A phenylalanine on one helix of Enterococcus phosphoglycerate mutase sits at the heart of this site, and the starting nanobody gathers much of its CDR2 around that ring.

Target sequence: MTRFYFLRHGITEINEQRRFNGGRVDSPLTPEGIEQTKKLRPFFANLRFDTIYVSPQFRAQTTLQLAVNPNQYVVDERLREFYFGDWEGIPFEDVPKETRQLYRNHPEAFPTADYQMESYEEVFARGKAVVDELARRFPDGHVLIAGHGVHLTLLIQCLLGNGIADFRKDGLLPNASVTIVDYQLHTPQAQLIQWAITGK

Starting nanobody: QVQLVESGGGLVQPGGSLRLSCAASGFTFSRSIMSWVRQAPGEGFEWVSSIDYIGITQDGDSAKGRFTTSRDDAKNTLYLQMSNLQPEDTGVYYCATGPYIVYRGEYDSWGQGTQVTVSS

This is the structural model for those sequences.
């Protein structure tokens, strides 16, 4: 099996402002986000990875540099956050409450195309393609993937056998957290090793 | 107040090089994400590149392999080194910043721009 380590970026200014933090926006980590991310250093200090993949977005790459400071890594466009379309960067409160509740509680029924969003199926597929490629290349390896809250939570929950309808059942991954999953290519379900490790 | 002042534009022949500068003041430059955006005559804004406060860059399709973005935090200056310039690179080049970066130039603060003209 391949051991995947999924790192969600630290808290950014957009997160702190309660705005939609999607695939076409970026902002610096907050001072708190930087410190929380640095607290992951002891966790990573004793780990070695066969490869490291990261989202092109600054918040993910900065988090990777602060937590791991790798010599080599691959920037992969398929690891971008969910694209929120018309909602990119706007405050949560600018979207009507009922619409936000439908988005949050019924992702399987939410009309993503009406807002120029990616579909959840597309978002899962691009993350799954990365996971399957790396599982094929490193069938007994350790792989680090640095990315984003919606994308990684959806990807992990679906790898564990859940569906789009319930990918938020355990909430989104916390900022500056690591989730560990064992996955074997061509199997129906991955094994959860540890959920949402944070620094201490 | 935030101020961004671009310089270094000019007339250059195809295949030539230019280095643009952006002098920044009125904010904490060393903790900012900075961007270059351009506008060709009669066109909309095109994102060129961005650089974060630890030096990580993202390049738009037009910049990949030809343009290098850098920053000097001691001088509060953003740079764009352009090489192998072509007529389609003609336009006004702006530096920009804001609380967040949006791919299509939705920034809080912009410079006045510097003209780049690539013509034989």
């Amino acid at each position: 099996m391949t051991r995947f380590y999924f790192l969600r970026h630290g808290i950014t200014e957009i997160n702190e402002q309660r705005r939609f933090n999607g695939g076409r926006v970026d902002s610096p980590l907050t001072p708190e986000g930087i410190e929380q991310t640095k607290k992951l250093r002891p966790f990573f200090a004793n780990l070695r990875f066969d490869t490291i993949y990261v989202s092109p977005q600054f918040r993910a790459q900065t988090t990777l540099q602060l937590a791991v400071n790798p010599n080599q890594y691959v920037v992969d466009e398929r690891l971008r956050e969910f694209y929120f379309g018309d909602w990119e960067g706007i405050p949560f409160e600018d979207v009507p409450k009922e619409t936000r509740q439908l988005y949050r509680n019924h992702p399987e029924a939410f009309p993503t195309a009406d807002y120029q969003m990616e579909s959840y199926e597309e978002v899962f597929a691009r993350g799954k393609a990365v996971v399957d490629e790396l599982a094929r290349r490193f069938p007994d390896g350790h792989v680090l993937i640095a990315g984003h809250g919606v994308h990684l939570t959806l990807l992990i929950q679906c790898l564990l056998g859940n569906g789009i309808a319930d990918f938020r059942k355990d909430g989104l991954l916390p900022n500056a957290s690591v989730t560990i999953v064992d996955y074997q290519l061509h199997t129906p379900q991955a094994q959860l090793i540890q959920w949402a490790i944070t620094g201490k | 107040q935030v101020q961004l002042v671009e310089s270094g534009g000019g007339l250059v022949q195809p295949g030539g090089s230019l280095r643009l500068s952006c002098a920044a003041s009125g904010f904490t430059f060393s903790r900012s994400i900075m961007s270059w955006v351009r506008q060709a005559p009669g066109e909309g804004f095109e994102w060129v590149s961005s650089i974060d406060y630890i030096g990580i860059t993202q390049d738009g399709d037009s910049a990949k392999g030809r343009f290098t973005t850098s920053r000097d935090d001691a001088k509060n200056t953003l740079y764009l080194q352009m090489s192998n310039l072509q007529p389609e690179d003609t336009g006004v080049y702006y530096c920009a910043t804001g609380p967040y970066i949006v791919y299509r130039g939705e920034y809080d603060s912009w410079g006045q721009g510097t003209q780049v003209t690539v013509s034989s």

Every structure and every effect on binding here comes from computational prediction, not measurement. Numbering runs sequentially along each chain rather than by an antibody scheme.

The ring is target Phe58, surrounded by binder Ile33, Ser50, Asp52, Ile56 and Gln58. Nearby, CDR3 pairs its backbone with that of target Arg24 and Asp26. All changes are in the binder, each mutant being built on the current lead, initially this starting design.

## Mutant 1

Asp52→Phe/Ile54→Val/Val102→Ile alters an aspartate that touches target Phe58 and hydrogen-bonds to Thr62, an isoleucine against target Thr62 and Gln65, and a valine on target Val25. The result is a large predicted loss, with no reliable docking. Phe52 cannot keep the hydrogen bond, which may contribute.

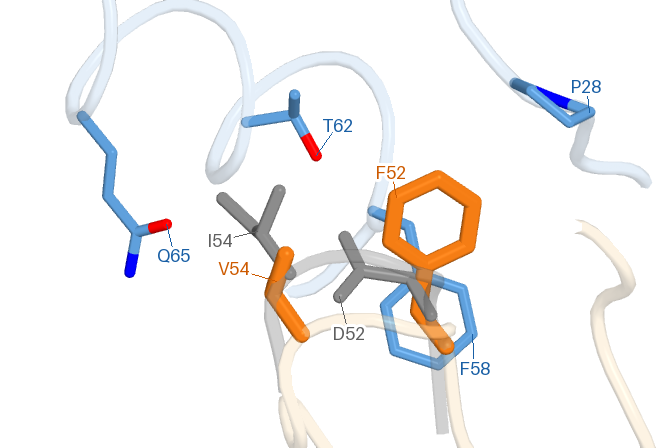
Asp52→Phe/Ile54→Val, with old side chains in gray, new ones in orange, and target Pro28, Phe58, Thr62 and Gln65 in blue. The close-ups each come from a single predicted structure, whose polar contacts are dashed; the text follows the consensus of the predictions, so the two can differ.

## Mutant 2

Ile33→Trp/Ile56→Ser/Gln58→Asn reworks the collar around target Phe58, whose members also reach target Ser27 and Pro28, Gln61, and the Pro56 backbone, respectively. It is computed to be strongly unfavorable, and no convincing complex forms. Tryptophan may crowd the ring while the shorter residues withdraw from it.

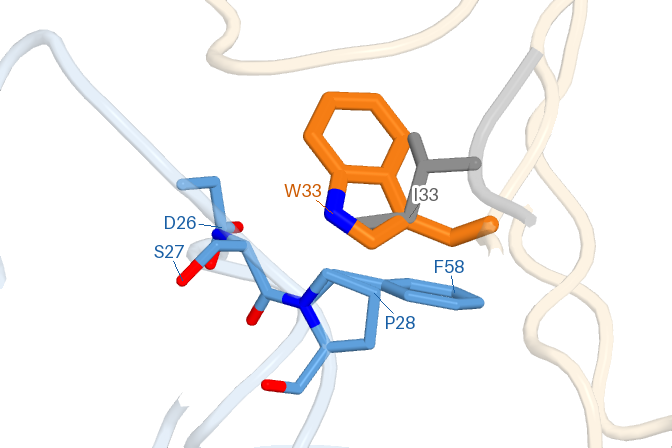
Ile33→Trp beside target Asp26, Ser27, Pro28 and Phe58.

## Mutant 3

In Tyr53→His/Gln58→Arg/Tyr100→Phe, the old Tyr53 lies against target Pro28, Ile34 and Thr62, and Gln58 touches target Phe58 and bonds to the Pro56 backbone. Tyr100 rests among target Ile14, Arg19, Val25 and Gly89. This is a predicted gain, and it becomes the current lead.

Arg58 keeps the glutamine's interactions and adds packing against target Pro56. His53 retains only target Pro28, Phe100 retains target Ile14 and Arg19, and binder Ile54 leaves target Gln65. These mostly thinner contacts do not explain the gain, though phenylalanine may be easier than tyrosine to bury beside an isoleucine.

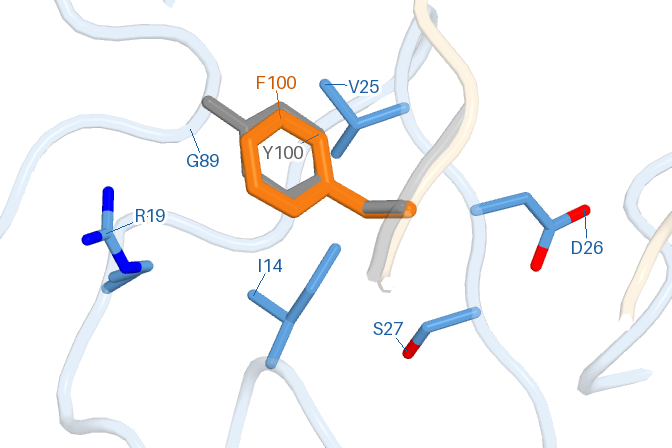
Tyr100→Phe among target Ile14, Arg19, Val25 and Gly89.

## Mutant 4

Next comes Ser50→Leu/Arg58→Gln/Val102→Ile/Arg104→Gly. Ser50 touches target Phe58, Arg58 holds target Pro56 and Phe58, and Val102 grazes target Arg24 and Val25. Arg104 hydrogen-bonds to target Tyr83 and lies near target Arg24. The predicted gain is large, and this mutant takes over as the current lead.

Leu50 meets target Phe58, Gln58 keeps the backbone bond, Ile102 remains marginal, and Gly104 makes no lasting contact. Binder His53 now reaches target Leu29, and Phe100 reaches target Val25 and Gly89. Plausibly, removing Arg104 relieves repulsion between positive charges while leucine offers the ring a greasier partner, but neither change is tested alone.

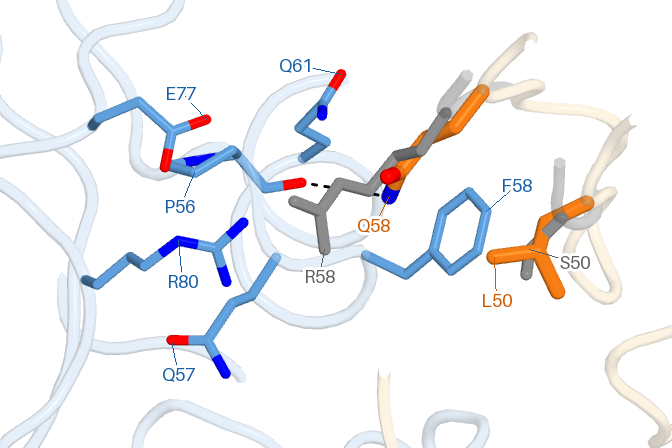
Arg58→Gln/Ser50→Leu near target Pro56, Gln57, Phe58 and Gln61.

## Mutant 5

Asp52→Tyr/His53→Val/Ile101→Asn replaces the aspartate bonded to target Thr62, a histidine that touches target Pro28, Leu29 and Thr62 and bonds to the Leu29 backbone, and an isoleucine paired with target Asp26. A large predicted loss follows, leaving the nanobody's placement uncertain. Valine cannot supply the histidine's bond, and tyrosine may be too bulky at 52.

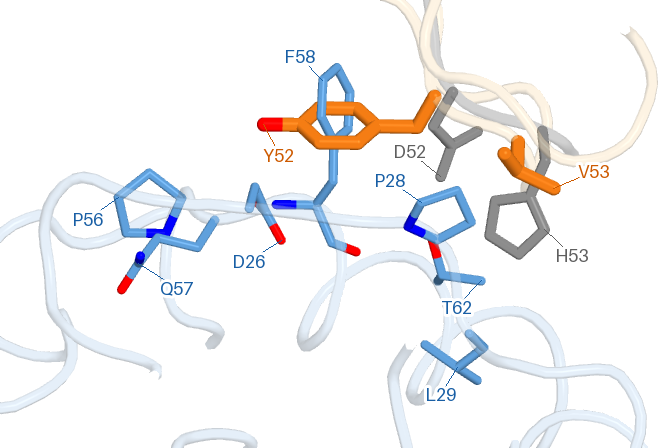
Asp52→Tyr/His53→Val laid onto the current lead's pose, near target Pro28, Leu29, Phe58 and Thr62.

## Mutant 6

In Arg31→Glu/Leu50→Ser/His53→Glu/Gly104→Arg, the outgoing Arg31 forms a salt bridge with target Glu13 and leans on Pro31. Leu50 touches target Phe58, His53 bonds to target Leu29, and Gly104 has no steady partner. The set is computed to be highly unfavorable and yields no dependable complex. Earlier leads dock with Ser50 and Arg104, so suspicion falls on the glutamates, particularly Glu31, which would face another acid.

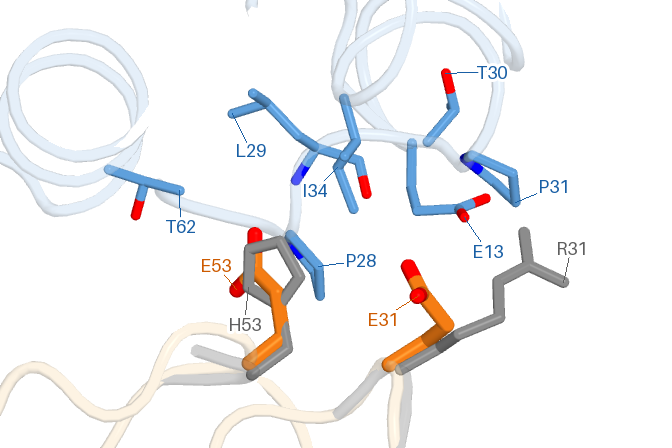
His53→Glu/Arg31→Glu superposed on the current lead's pose, with target Glu13, Pro28, Leu29 and Pro31.

## Mutant 7

Leu50→Phe/Ile56→Val/Ile102→Asp changes two neighbors of target Phe58, of which Ile56 also meets target Gln61 and Thr62, and a residue skimming target Arg24 and Val25. The predicted loss is large. There is no trustworthy structure to inspect, but the collar may tolerate little redistribution of bulk.

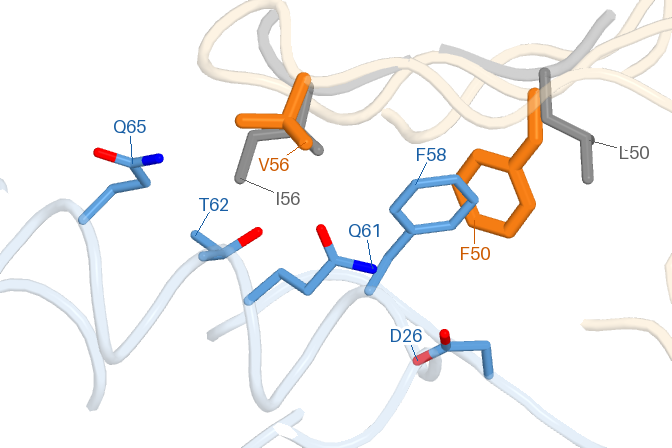
Ile56→Val/Leu50→Phe around target Phe58, Gln61 and Thr62.

## Mutant 8

Arg31→Asn/Ile54→Tyr/Ile101→Lys replaces partners of target Glu13, Thr62 and Asp26, respectively. It is computed to be strongly unfavorable, with no settled binding mode. Losing the salt bridge is one likely cost, and fitting a ring into an isoleucine's place may be another.

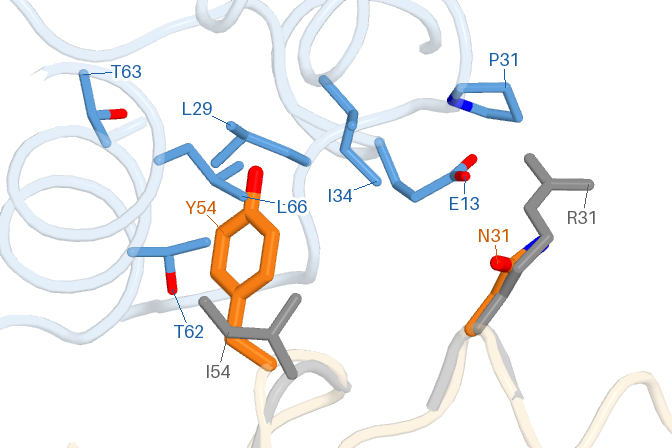
Ile54→Tyr/Arg31→Asn laid onto the current lead's pose, near target Glu13, Pro31, Ile34 and Thr62.

## Mutant 9

With His53→Tyr/Ile54→Leu/Pro99→Gly, the contacts at stake are the bond to target Leu29, packing against target Thr62, and a glancing touch on target Ser27. The outcome is a large predicted loss without a credible complex. Tyr53 docks in the starting design, so the leucine's different branching or a CDR3 loosened by glycine may share the blame.

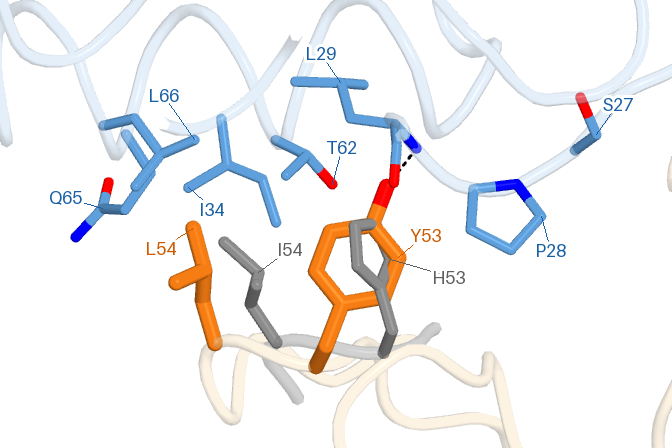
His53→Tyr/Ile54→Leu beside target Pro28, Leu29, Ile34 and Thr62.

## Mutant 10

Leu50→Ile/Gln58→Glu/Ile102→Ser/Tyr103→Trp involves two residues on target Phe58, the peripheral Ile102, and Tyr103. That tyrosine lies across target Arg24, Val25, Asp26 and Gln57, pairs backbones with Arg24, and hydrogen-bonds to Asp26 and the Phe58 backbone. The combination is computed to be very unfavorable and cannot be placed reliably. Tryptophan probably cannot reproduce the tyrosine's network.

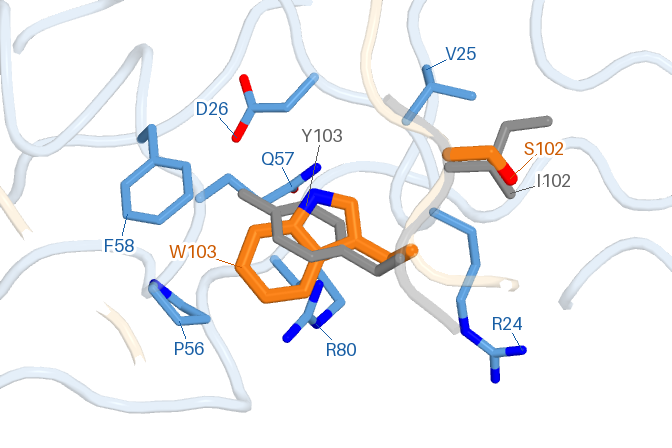
Tyr103→Trp/Ile102→Ser near target Arg24, Val25, Asp26 and Gln57.

## Mutant 11

Leu50→Met/Asp52→Ser/Thr57→Val/Tyr103→Asp takes in two residues against target Phe58, a threonine that only brushes it, and the tyrosine bonded to target Asp26. It gives a large predicted loss and no clear docking. Asp103 would give up aromatic packing and put a negative charge near target Asp26, a plausible penalty.

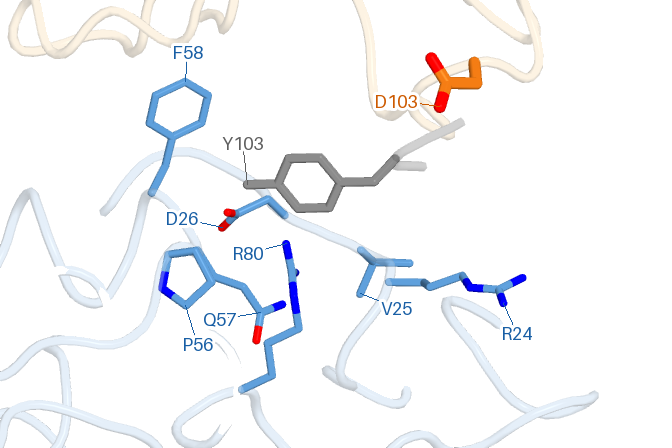
Tyr103→Asp superposed on the current lead's pose, with target Arg24, Asp26, Gln57 and Phe58.

## Mutant 12

In Ile54→Gln/Phe100→His/Ile101→Asp, the old Ile54 rests on target Thr62 and Ile101 on target Asp26, while Phe100 contacts target Ile14, Arg19, Val25, Ser27 and Gly89. The predicted loss is severe and the bound geometry unresolved. Making these hydrophobic residues polar likely weakens packing, and target Asp26 may repel the new aspartate.

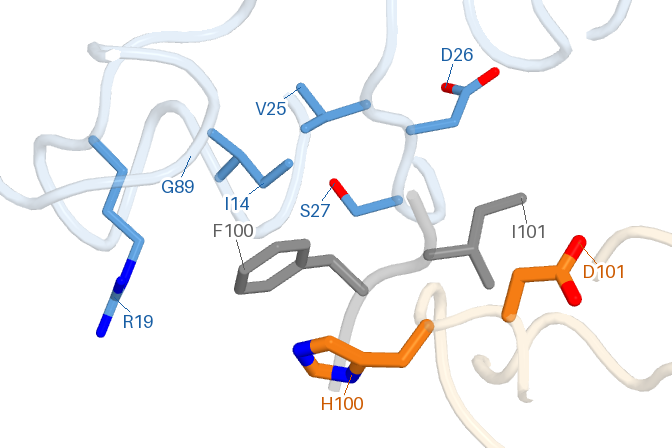
Phe100→His/Ile101→Asp laid onto the current lead's pose, near target Ile14, Arg19, Val25 and Asp26.

## Mutant 13

His53→Tyr/Phe100→Tyr/Ile101→Leu changes the residues on target Leu29, the Ile14 patch and Asp26, respectively. It is computed to be strongly unfavorable, although the nanobody still docks.

Tyr53 touches target Pro28, Ile34 and Thr62 but lacks the Leu29 bond, and Tyr100 keeps only target Ile14. Leu101 preserves the backbone pairing and reaches target Phe58. Binder Ile54 regains target Gln65, while Ile56 loses target Thr62. The tyrosines look the likelier cause, though nothing isolates them.

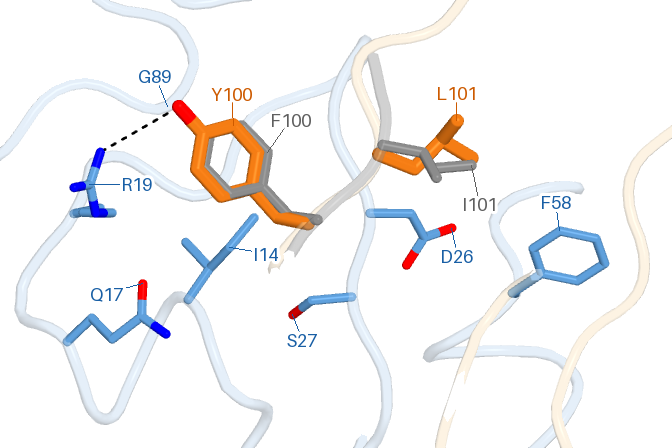
Phe100→Tyr/Ile101→Leu among target Ile14, Arg19, Asp26 and Phe58.

## Mutant 14

Arg31→Lys/Ile33→Tyr/Asp52→Ser/Tyr103→Lys replaces the polar partners of target Glu13, Thr62 and Asp26, along with Ile33, which nestles among target Asp26, Ser27, Pro28 and Phe58. A large predicted loss results, with no believable complex. Tyrosine may overfill position 33, and lysine is probably a poor substitute for the ring at 103.

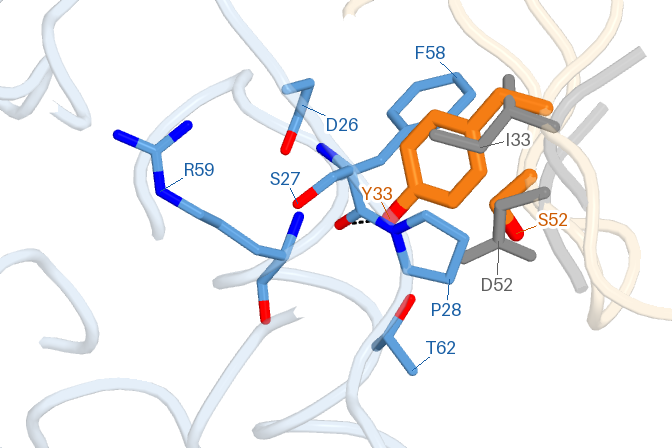
Ile33→Tyr/Asp52→Ser beside target Asp26, Pro28, Phe58 and Thr62.

## Mutant 15

Asp52→Ala/His53→Tyr/Ile54→Val/Phe100→Tyr alters the CDR2 stretch over target Thr62 and the ring on the target's Ile14 patch. It is computed to be highly unfavorable, though a complex persists.

Ala52 still touches target Phe58, Tyr53 meets target Ile34, Thr62 and Leu66, and Val54 shifts to target Gln65. Tyr100 gains a hydrogen bond to target Arg19 but leaves Val25 and Gly89. Elsewhere, binder Arg31 picks up target Ile34, while Ile56 and Tyr103 lose target Thr62 and Val25, respectively. The new contacts apparently cannot repay the lost packing and the missing bonds to target Thr62 and Leu29.

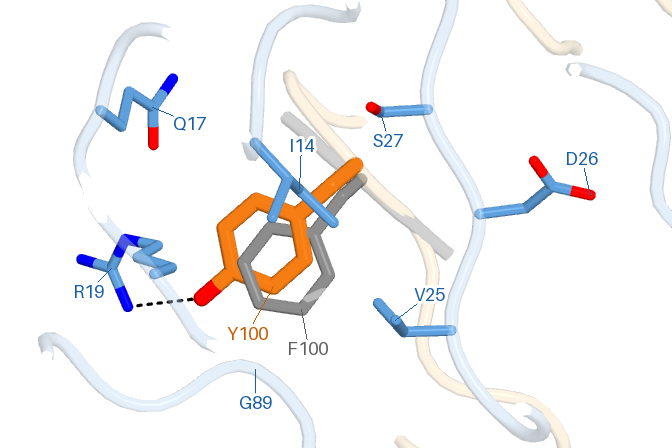
Phe100→Tyr with target Ile14, Arg19, Val25, Ser27 and Gly89.

## What the target asks of a binder

The best design overall is mutant 4: QVQLVESGGGLVQPGGSLRLSCAASGFTFSRSIMSWVRQAPGEGFEWVSLIDHIGITQDGDSAKGRFTTSRDDAKNTLYLQMSNLQPEDTGVYYCATGPFIIYGGEYDSWGQGTQVTVSS

It carries Ser50→Leu/Tyr53→His/Tyr100→Phe/Val102→Ile/Arg104→Gly, a large predicted gain over the start, and its interface is modelled with confidence.

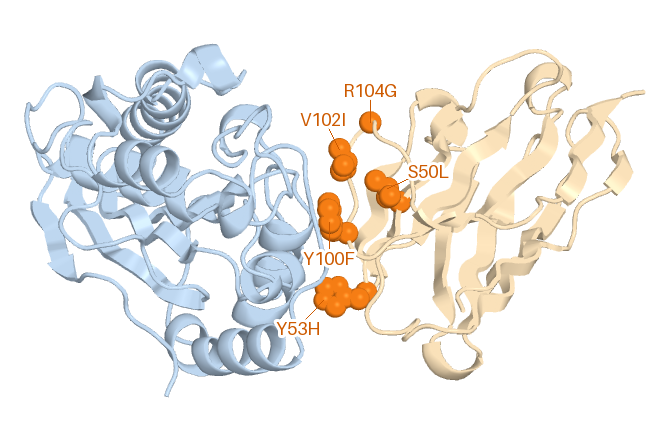
The final complex, with the target pale blue, the binder pale orange, and side chains that differ from the start as orange spheres.

The predictions favor a close, largely aliphatic collar around target Phe58, made of binder Ile33, Leu50 and Ile56, with glutamine or arginine at 58 bonding to the target Pro56 backbone. Beside it they favor compact hydrogen-bonding residues, Asp52 for target Thr62 and His53 for the target Leu29 backbone, followed by Ile54. Binder Arg31 supplies the positive charge for target Glu13.

In CDR3 they favor phenylalanine at 100 on the target's Ile14 patch, an aliphatic residue at 101 and tyrosine at 103, with the backbone paired to target Arg24 and Asp26. They argue against aromatics at 33, 50 or 52, polar residues at 100 or 101, and like charges facing target Glu13, Arg24 or Asp26. Because the changes always come in groups, each single-position preference remains an inference.